# Editing a nanobody against a DUF3284 domain-containing protein

Target, a DUF3284 domain-containing protein from Bacillota: MIQVQELLYIDAADFFKHIAESVAYDISEATGKKVRVKQLHKGFSYKKTMKNKVGRKGEVDINITEWDPPHIYKAEFSSYGGVNTLSYEIEDLADGRIGVTYSEDFKGRNRSSDWNFKLMNLFYKGRAKKRATRLLRAVEKYAQEEKAKENKIEDNQEA

Starting nanobody (VHH): EVQLVESGGGLVQPGGSLRLSCTTSTSLFPNLPMGWYRQAPGKQRELVASILEDGELYYADSMKGRFTISRDNARNTVFLEMNNLTTEDTAVYYCNARLELLPYSSRNYWGQGTQVTVSS

Modelled complex:
């Protein structure tokens, strides 16, 4: 299990927008059809071909198990080797921050596939945490800069 | 939205060198994996080189150590230095950035491409 928790100075909607756009993009790439954020919902399913660490291709069934913008996104990635679960959970805090919890877990199904899939997950565990932390903080900075630009434009137009 | 602008392409003789640049204004840049791809006429787009946000590098086997990728986070720029070029390197070269909010998935951003032509 991988879990990353960060406190960010942005609105839940501003952060979740990036999650939603990434999900829509992934579906569009996997299916070859343009899928927009407003089409996403709990129960949305698609298939994707993925490579494991040794380069073998396998089909993965993805099912969005929770879709509650701007606070919850959860999905299951099902393969012959087992099920990966992914979640973003966002809590609004009283001080104007959000608490973002990213979680990833894996449950194997059989001895051979469980070994290969479990090994890949363990191999990336430390790097996944560092990369997720960097990305959450980068999104915070980006969202703050976009708001500062909007405020500056509004001030100039009123002068 | 991430926008990428390539430059530095052109016509060069065999054995020559070029330096490609890819610039973006996004504050996400220091944390984005970046890369260069190319597409020759009639062929599929192929990876040339990539550089992760922590500086880790990857080169496609066929580049034979002739190409060097680097990044300058202060100027939001990724470079591809190409040396000892041959006619087989003629292609449109594309800059790529990846946003990886989802594990095992990445949202890819592409530039418009810059033409590299190697001929006598």
């Amino acid at each position: 299990m991988i879990q990353v928790q960060e406190l960010l100075y942005i609105d839940a909607a501003d952060f979740f927008k990036h999650i939603a756009e990434s999900v829509a993009y992934d579906i569009s790439e996997a299916t070859g059809k343009k899928v927009r954020v407003k089409q996403l919902h709990k129960g949305f399913s698609y298939k994707k071909t993925m490579k494991n660490k040794v380069g073998r291709k396998g089909e993965v069934d993805i099912n969005i198990t929770e879709w509650d913008p701007p606070h919850i996104y959860k999905a299951e990635f099902s393969s012959y080797g087992g099920v990966n679960t992914l979640s973003y959970e966002i809590e609004d805090l009283a001080d104007g921050r959000i608490g973002v919890t990213y979680s990833e877990d894996f449950k194997g199904r059989n001895r051979s596939s469980d070994w290969n899939f479990k090994l890949m997950n363990l191999f990336y565990k430390g790097r996944a945490k560092k990369r997720a932390t960097r990305l959450l903080r980068a999104v915070e900075k980006y969202a703050q800069e976009e708001k500062a630009k909007e405020n500056k434009i509004e001030d100039n137009q009123e002068a | 939205e991430v926008q990428l602008v390539e430059s530095g392409g052109g016509l060069v003789q065999p054995g020559g060198s070029l330096r490609l640049s890819c610039t973006t204004s996004t504050s996400l840049f220091p944390n984005l994996p970046m890369g260069w791809y190319r597409q020759a006429p009639g062929k599929q787009r192929e990876l040339v080189a990539s550089i992760l946000e922590d500086g880790e590098l990857y080169y496609a086997d066929s580049m034979k150590g002739r190409f060097t990728i680097s990044r300058d986070n202060a100027r939001n720029t990724v470079f591809l230095e190409m040396n000892n070029l041959t006619t087989e390197d003629t292609a449109v070269y594309y800059c790529n950035a990846r946003l990886e909010l989802l594990p095992y998935s990445s949202r890819n951003y592409w530039g418009q491409g810059t033409q590299v032509t190697v001929s006598s």

The site spanned target helices, including H18, S22, Y25, L135 and Y142, and strands carrying K48, M50 and Y88. The binder's CDR3 reached both, CDR1 lay against target A138 and Y142, and acidic CDR2 residues paired with target R127 and R131. Numbering is sequential along each chain, not an antibody scheme.

All structures and outcomes were computed, not measured. Each variant was compared with the parent, the best design up to that point.

## 1. L101Y

L101Y, in CDR3, underperformed the parent in silico. Leucine had packed against target H18 and L135, with a backbone hydrogen bond to Y88. Tyrosine kept H18 and that bond but traded L135 for A138, V139 and Y142. Binder L28 lost its hold on target A138 and V139, suggesting that the larger ring crowded it.

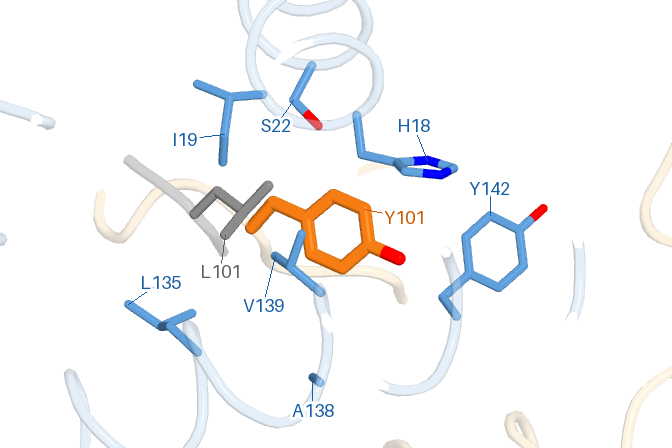
L101Y near target H18, L135, V139 and Y142, with the old side chain gray, the new one orange and target residues blue. Here and below, any dashes link polar atoms that lie close in one sampled model; the text counts only contacts that most of the models share.

## 2. Y104D

With Y104D, predicted binding was weaker. This CDR3 position kept its backbone bond to target K48 and its contact with M50, though binder E100 lost its salt bridge to target R131. A short, charged aspartate probably covers methionine less well than a ring.

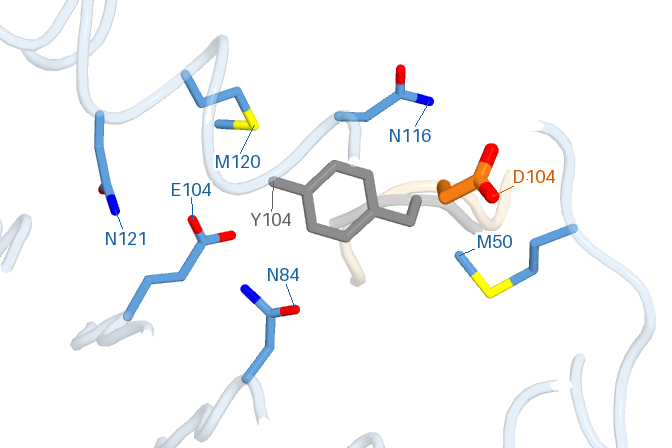
Y104D with target M50, N84 and E104.

## 3. L101N

L101N scored below the parent. Asparagine hydrogen-bonded to target S22, but the contacts with H18, L135 and Y88 vanished and the pose shifted. The polar bond apparently could not replace leucine's hydrophobic packing.

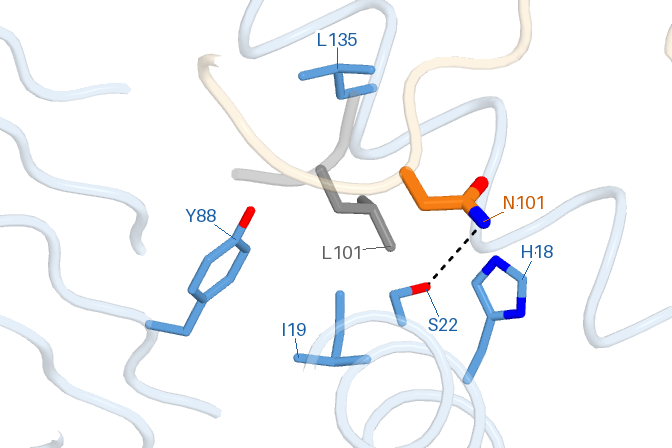
L101N with target H18, S22, Y88 and L135.

## 4. S27N/N31S/E53D/L101I

S27N/N31S/E53D/L101I was expected to reduce affinity. In CDR1, N27 still bonded to target E145 but left K141, while S31 largely lost the packing on R134 and A138. In CDR2, D53 formed salt bridges with target R131 and R134, and CDR3's I101 added packing on target I19 and Y88. No single edit could be blamed.

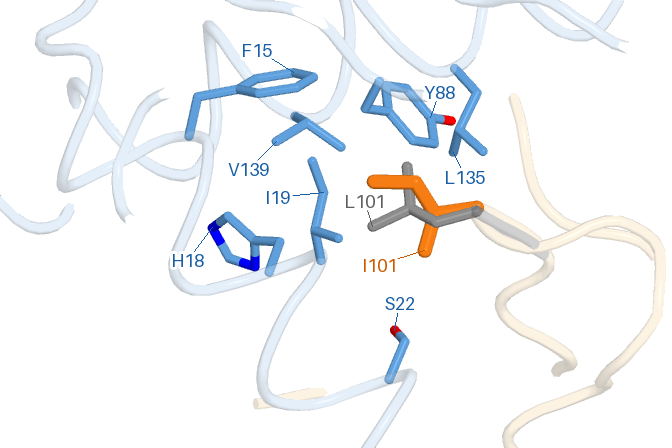
L101I with target H18, I19, Y88 and L135.

## 5. N31D/E53Q/L101Y/S105D

N31D/E53Q/L101Y/S105D scored far below the parent. No reliable pose emerged, so the new contacts were unknown. E53Q removed the charge that had paired with target R131, and S105D put an acid where serine had bonded to target D26, possibly causing repulsion.

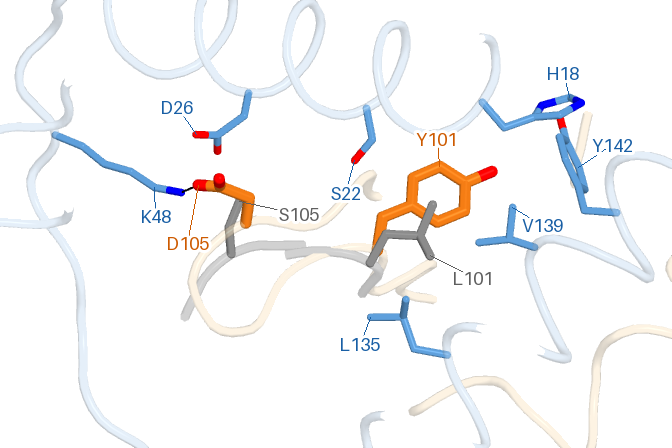
L101Y and S105D with target H18, D26, K48 and L135.

## 6. R107G

R107G was predicted to bind more weakly. The CDR3 arginine had formed a salt bridge with target E21 and lain against Y25, whereas glycine only grazed Y25. Losing that side chain, and perhaps loosening the loop, was the likely cost.

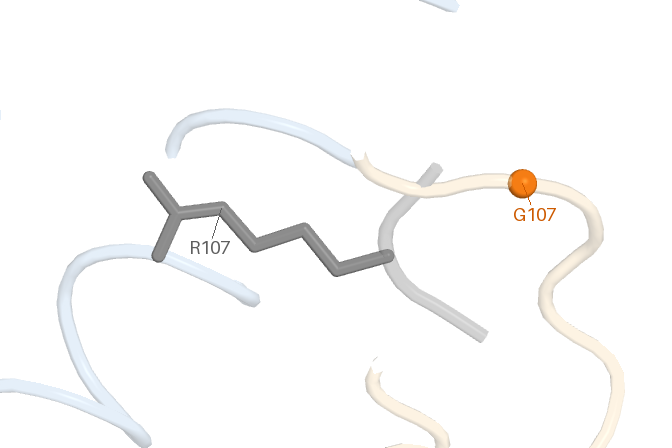
R107G, with the old binder laid onto the new pose and no target residue near enough to draw.

## 7. L101V

For L101V, predicted binding was weaker. Valine kept the backbone bond to target Y88 but packed on I19 instead of H18 and L135. Since larger, polar and smaller replacements had each fallen short, leucine's shape and hydrophobicity both seemed to matter.

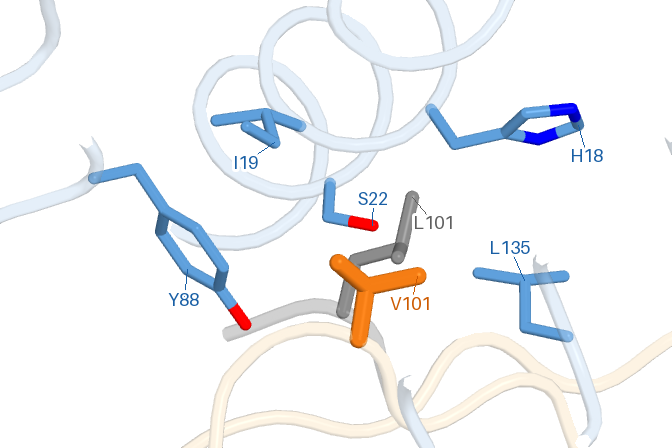
L101V with target H18, I19, Y88 and L135.

## 8. D54G

D54G scored about level with the parent. This CDR2 position lost its salt bridge to target R127, and glycine made no lasting contact, suggesting that the charge pair contributed little.

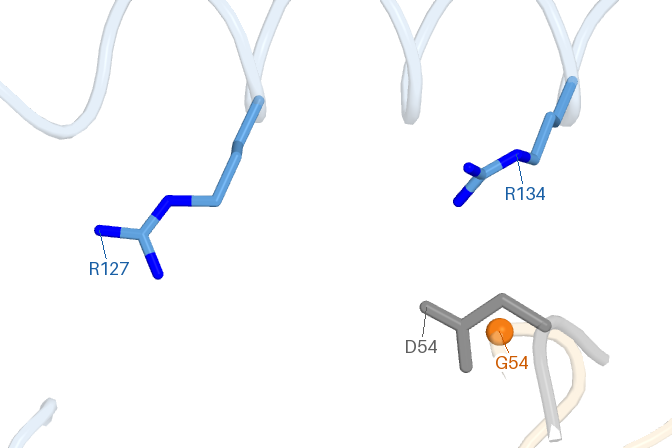
D54G with target R127 and R134.

## 9. D54S

D54S left predicted binding essentially unchanged. Serine also gave up target R127 and merely brushed R134, further evidence that the bridge was dispensable. The parent kept D54.

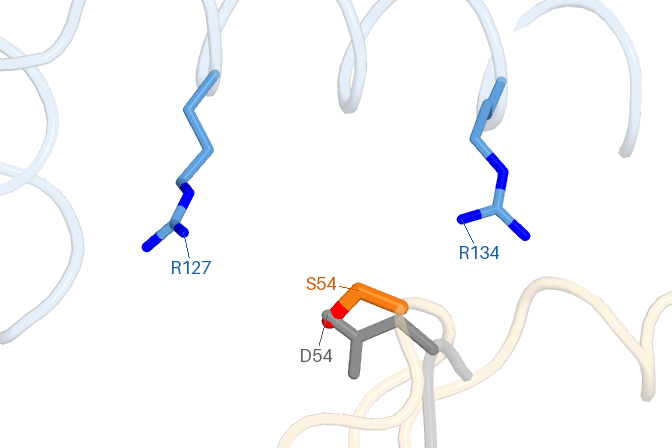
D54S with target R127 and R134.

## 10. L28Q/P33S/L101N/P103D

L28Q/P33S/L101N/P103D underperformed by a wide margin in silico and could not be placed with confidence. Binder L28 had packed on target A138, V139 and Y142, and P103 on target L86, Y102 and E104, while P33 was peripheral. Turning these residues and L101 polar plausibly stripped away too much hydrophobic surface.

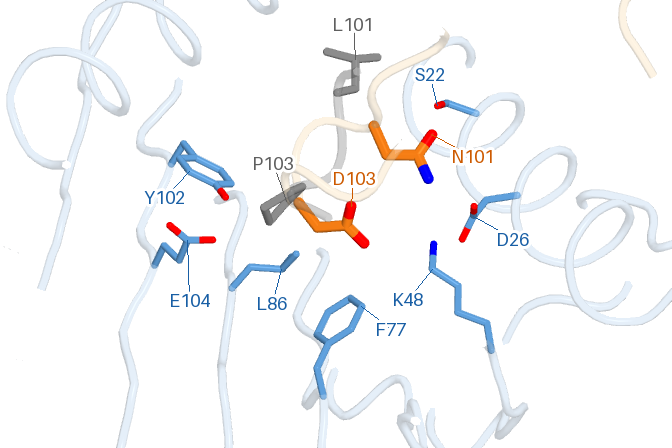
L101N and P103D with target S22, L86, Y102 and E104.

## 11. S27R/L102T/P103V/R107Q

S27R/L102T/P103V/R107Q was expected to reduce affinity sharply, and its pose was uncertain. It shortened binder L102, which had packed on target S22, V23 and Y73, and removed a proline that may have shaped CDR3. It also neutralized the partner of target E21 and put arginine near target K141. These effects could not be separated.

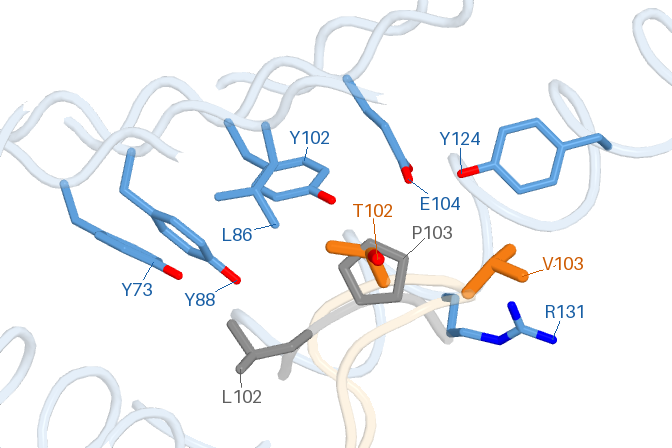
L102T and P103V with target Y73, L86, Y88 and Y102.

## 12. D54W/L101I/P103L/S105R

D54W/L101I/P103L/S105R was predicted to bind far more weakly. Without a trustworthy pose, the cause stayed open. Arginine at binder 105 could in principle pair with target D26, but K48 was also near, and the larger residues at 54, 103 and 105 may not have fitted.

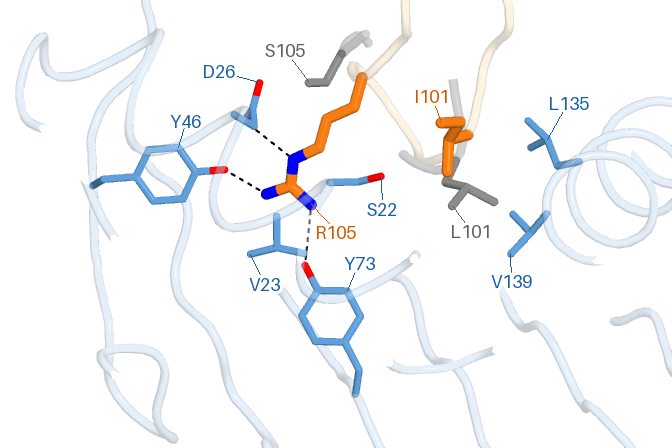
L101I and S105R with target S22, D26, L135 and V139.

## 13. Y58N

Y58N outperformed the parent in silico and replaced it. Neither residue at this CDR2 position held a steady contact, so any effect was presumably indirect. The pose shifted: binder E1 and T26 gained hydrogen bonds to target E146 and E145, and L28 moved from target V139 to K141. Binder E53 lost target R131, and L101 lost H18. These exchanges did not clearly explain the gain.

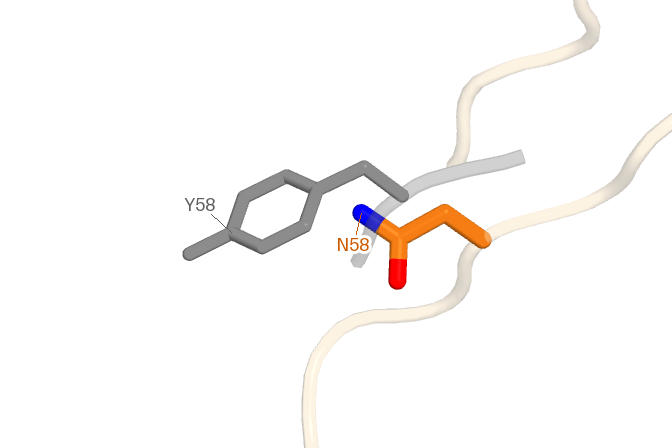
Y58N, with no target residue near enough to draw.

## 14. F29S/L57I/N58Y/S106Y

F29S/L57I/N58Y/S106Y scored about the same as the new parent and was not kept. Binder positions 29, 57 and 58 stayed off the target, and 106 only skimmed target Y25 before and after. Restoring tyrosine in this company had no evident cost, so N58 did not appear essential.

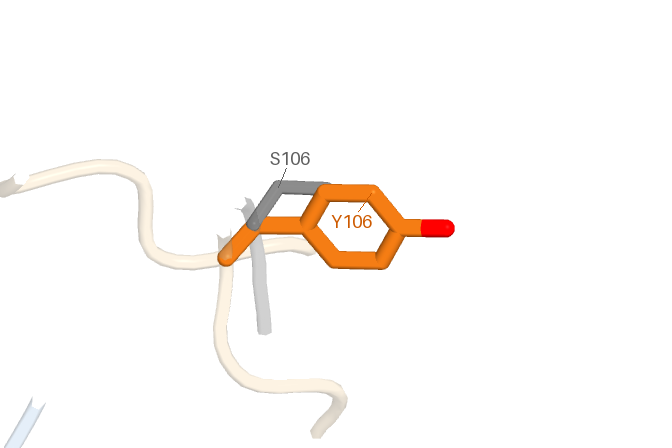
S106Y, with no target residue near enough to draw.

## 15. E100Q/Y104R/S105V/N108D

E100Q/Y104R/S105V/N108D was expected to enhance affinity, and these CDR3 edits were carried forward. Q100 dropped the salt bridge to target R131 but still packed on L135. R104 kept target K48, M50 and F77, and exchanged L86 and E104 for packing and a hydrogen bond at N84. Its long chain may cover this surface as aspartate could not. V105 traded a hydrogen bond to target D26 for packing across S22 and D26, while position 108 remained marginal. No edit could be credited alone.

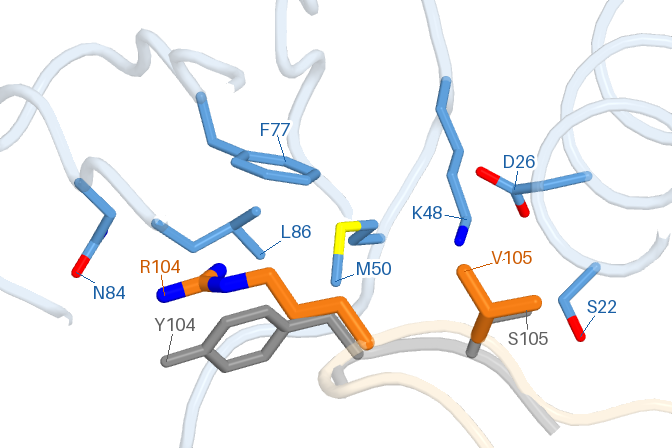
Y104R and S105V with target S22, D26, K48, M50, F77 and N84.

## What the predictions favor

The best design was Y58N/E100Q/Y104R/S105V/N108D. It scored far above the start, with a moderately confident predicted interface.

Final nanobody: EVQLVESGGGLVQPGGSLRLSCTTSTSLFPNLPMGWYRQAPGKQRELVASILEDGELNYADSMKGRFTISRDNARNTVFLEMNNLTTEDTAVYYCNARLQLLPRVSRDYWGQGTQVTVSS

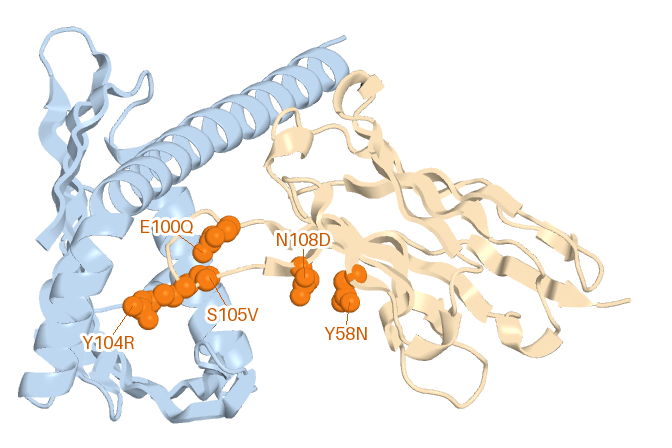
The final complex, with the target pale blue, the binder pale orange and side chains that differ from the start as orange spheres.

The predictions favored a hydrophobic CDR3 center. Binder L101 ended against target A138, V139 and Y142, L102 against I19, S22 and Y88, and P103 against Y102 and L135. In CDR1, L28 also covered target Y142, while T26 and S27 bonded to E145. The evidence was firmest for leucine at 101, since 28, 102 and 103 changed only in groups.

Toward the strands, the models preferred a long or aromatic side chain at binder 104, covering target M50 and F77. Valine at 105 was accommodated, and arginine at 107 lay against target Y25. Salt bridges to target R127 and R131 appeared optional. The changes to avoid were tyrosine, asparagine or valine at binder 101, aspartate at 104, glycine at 107, and combinations that replace P103 along with a neighboring leucine.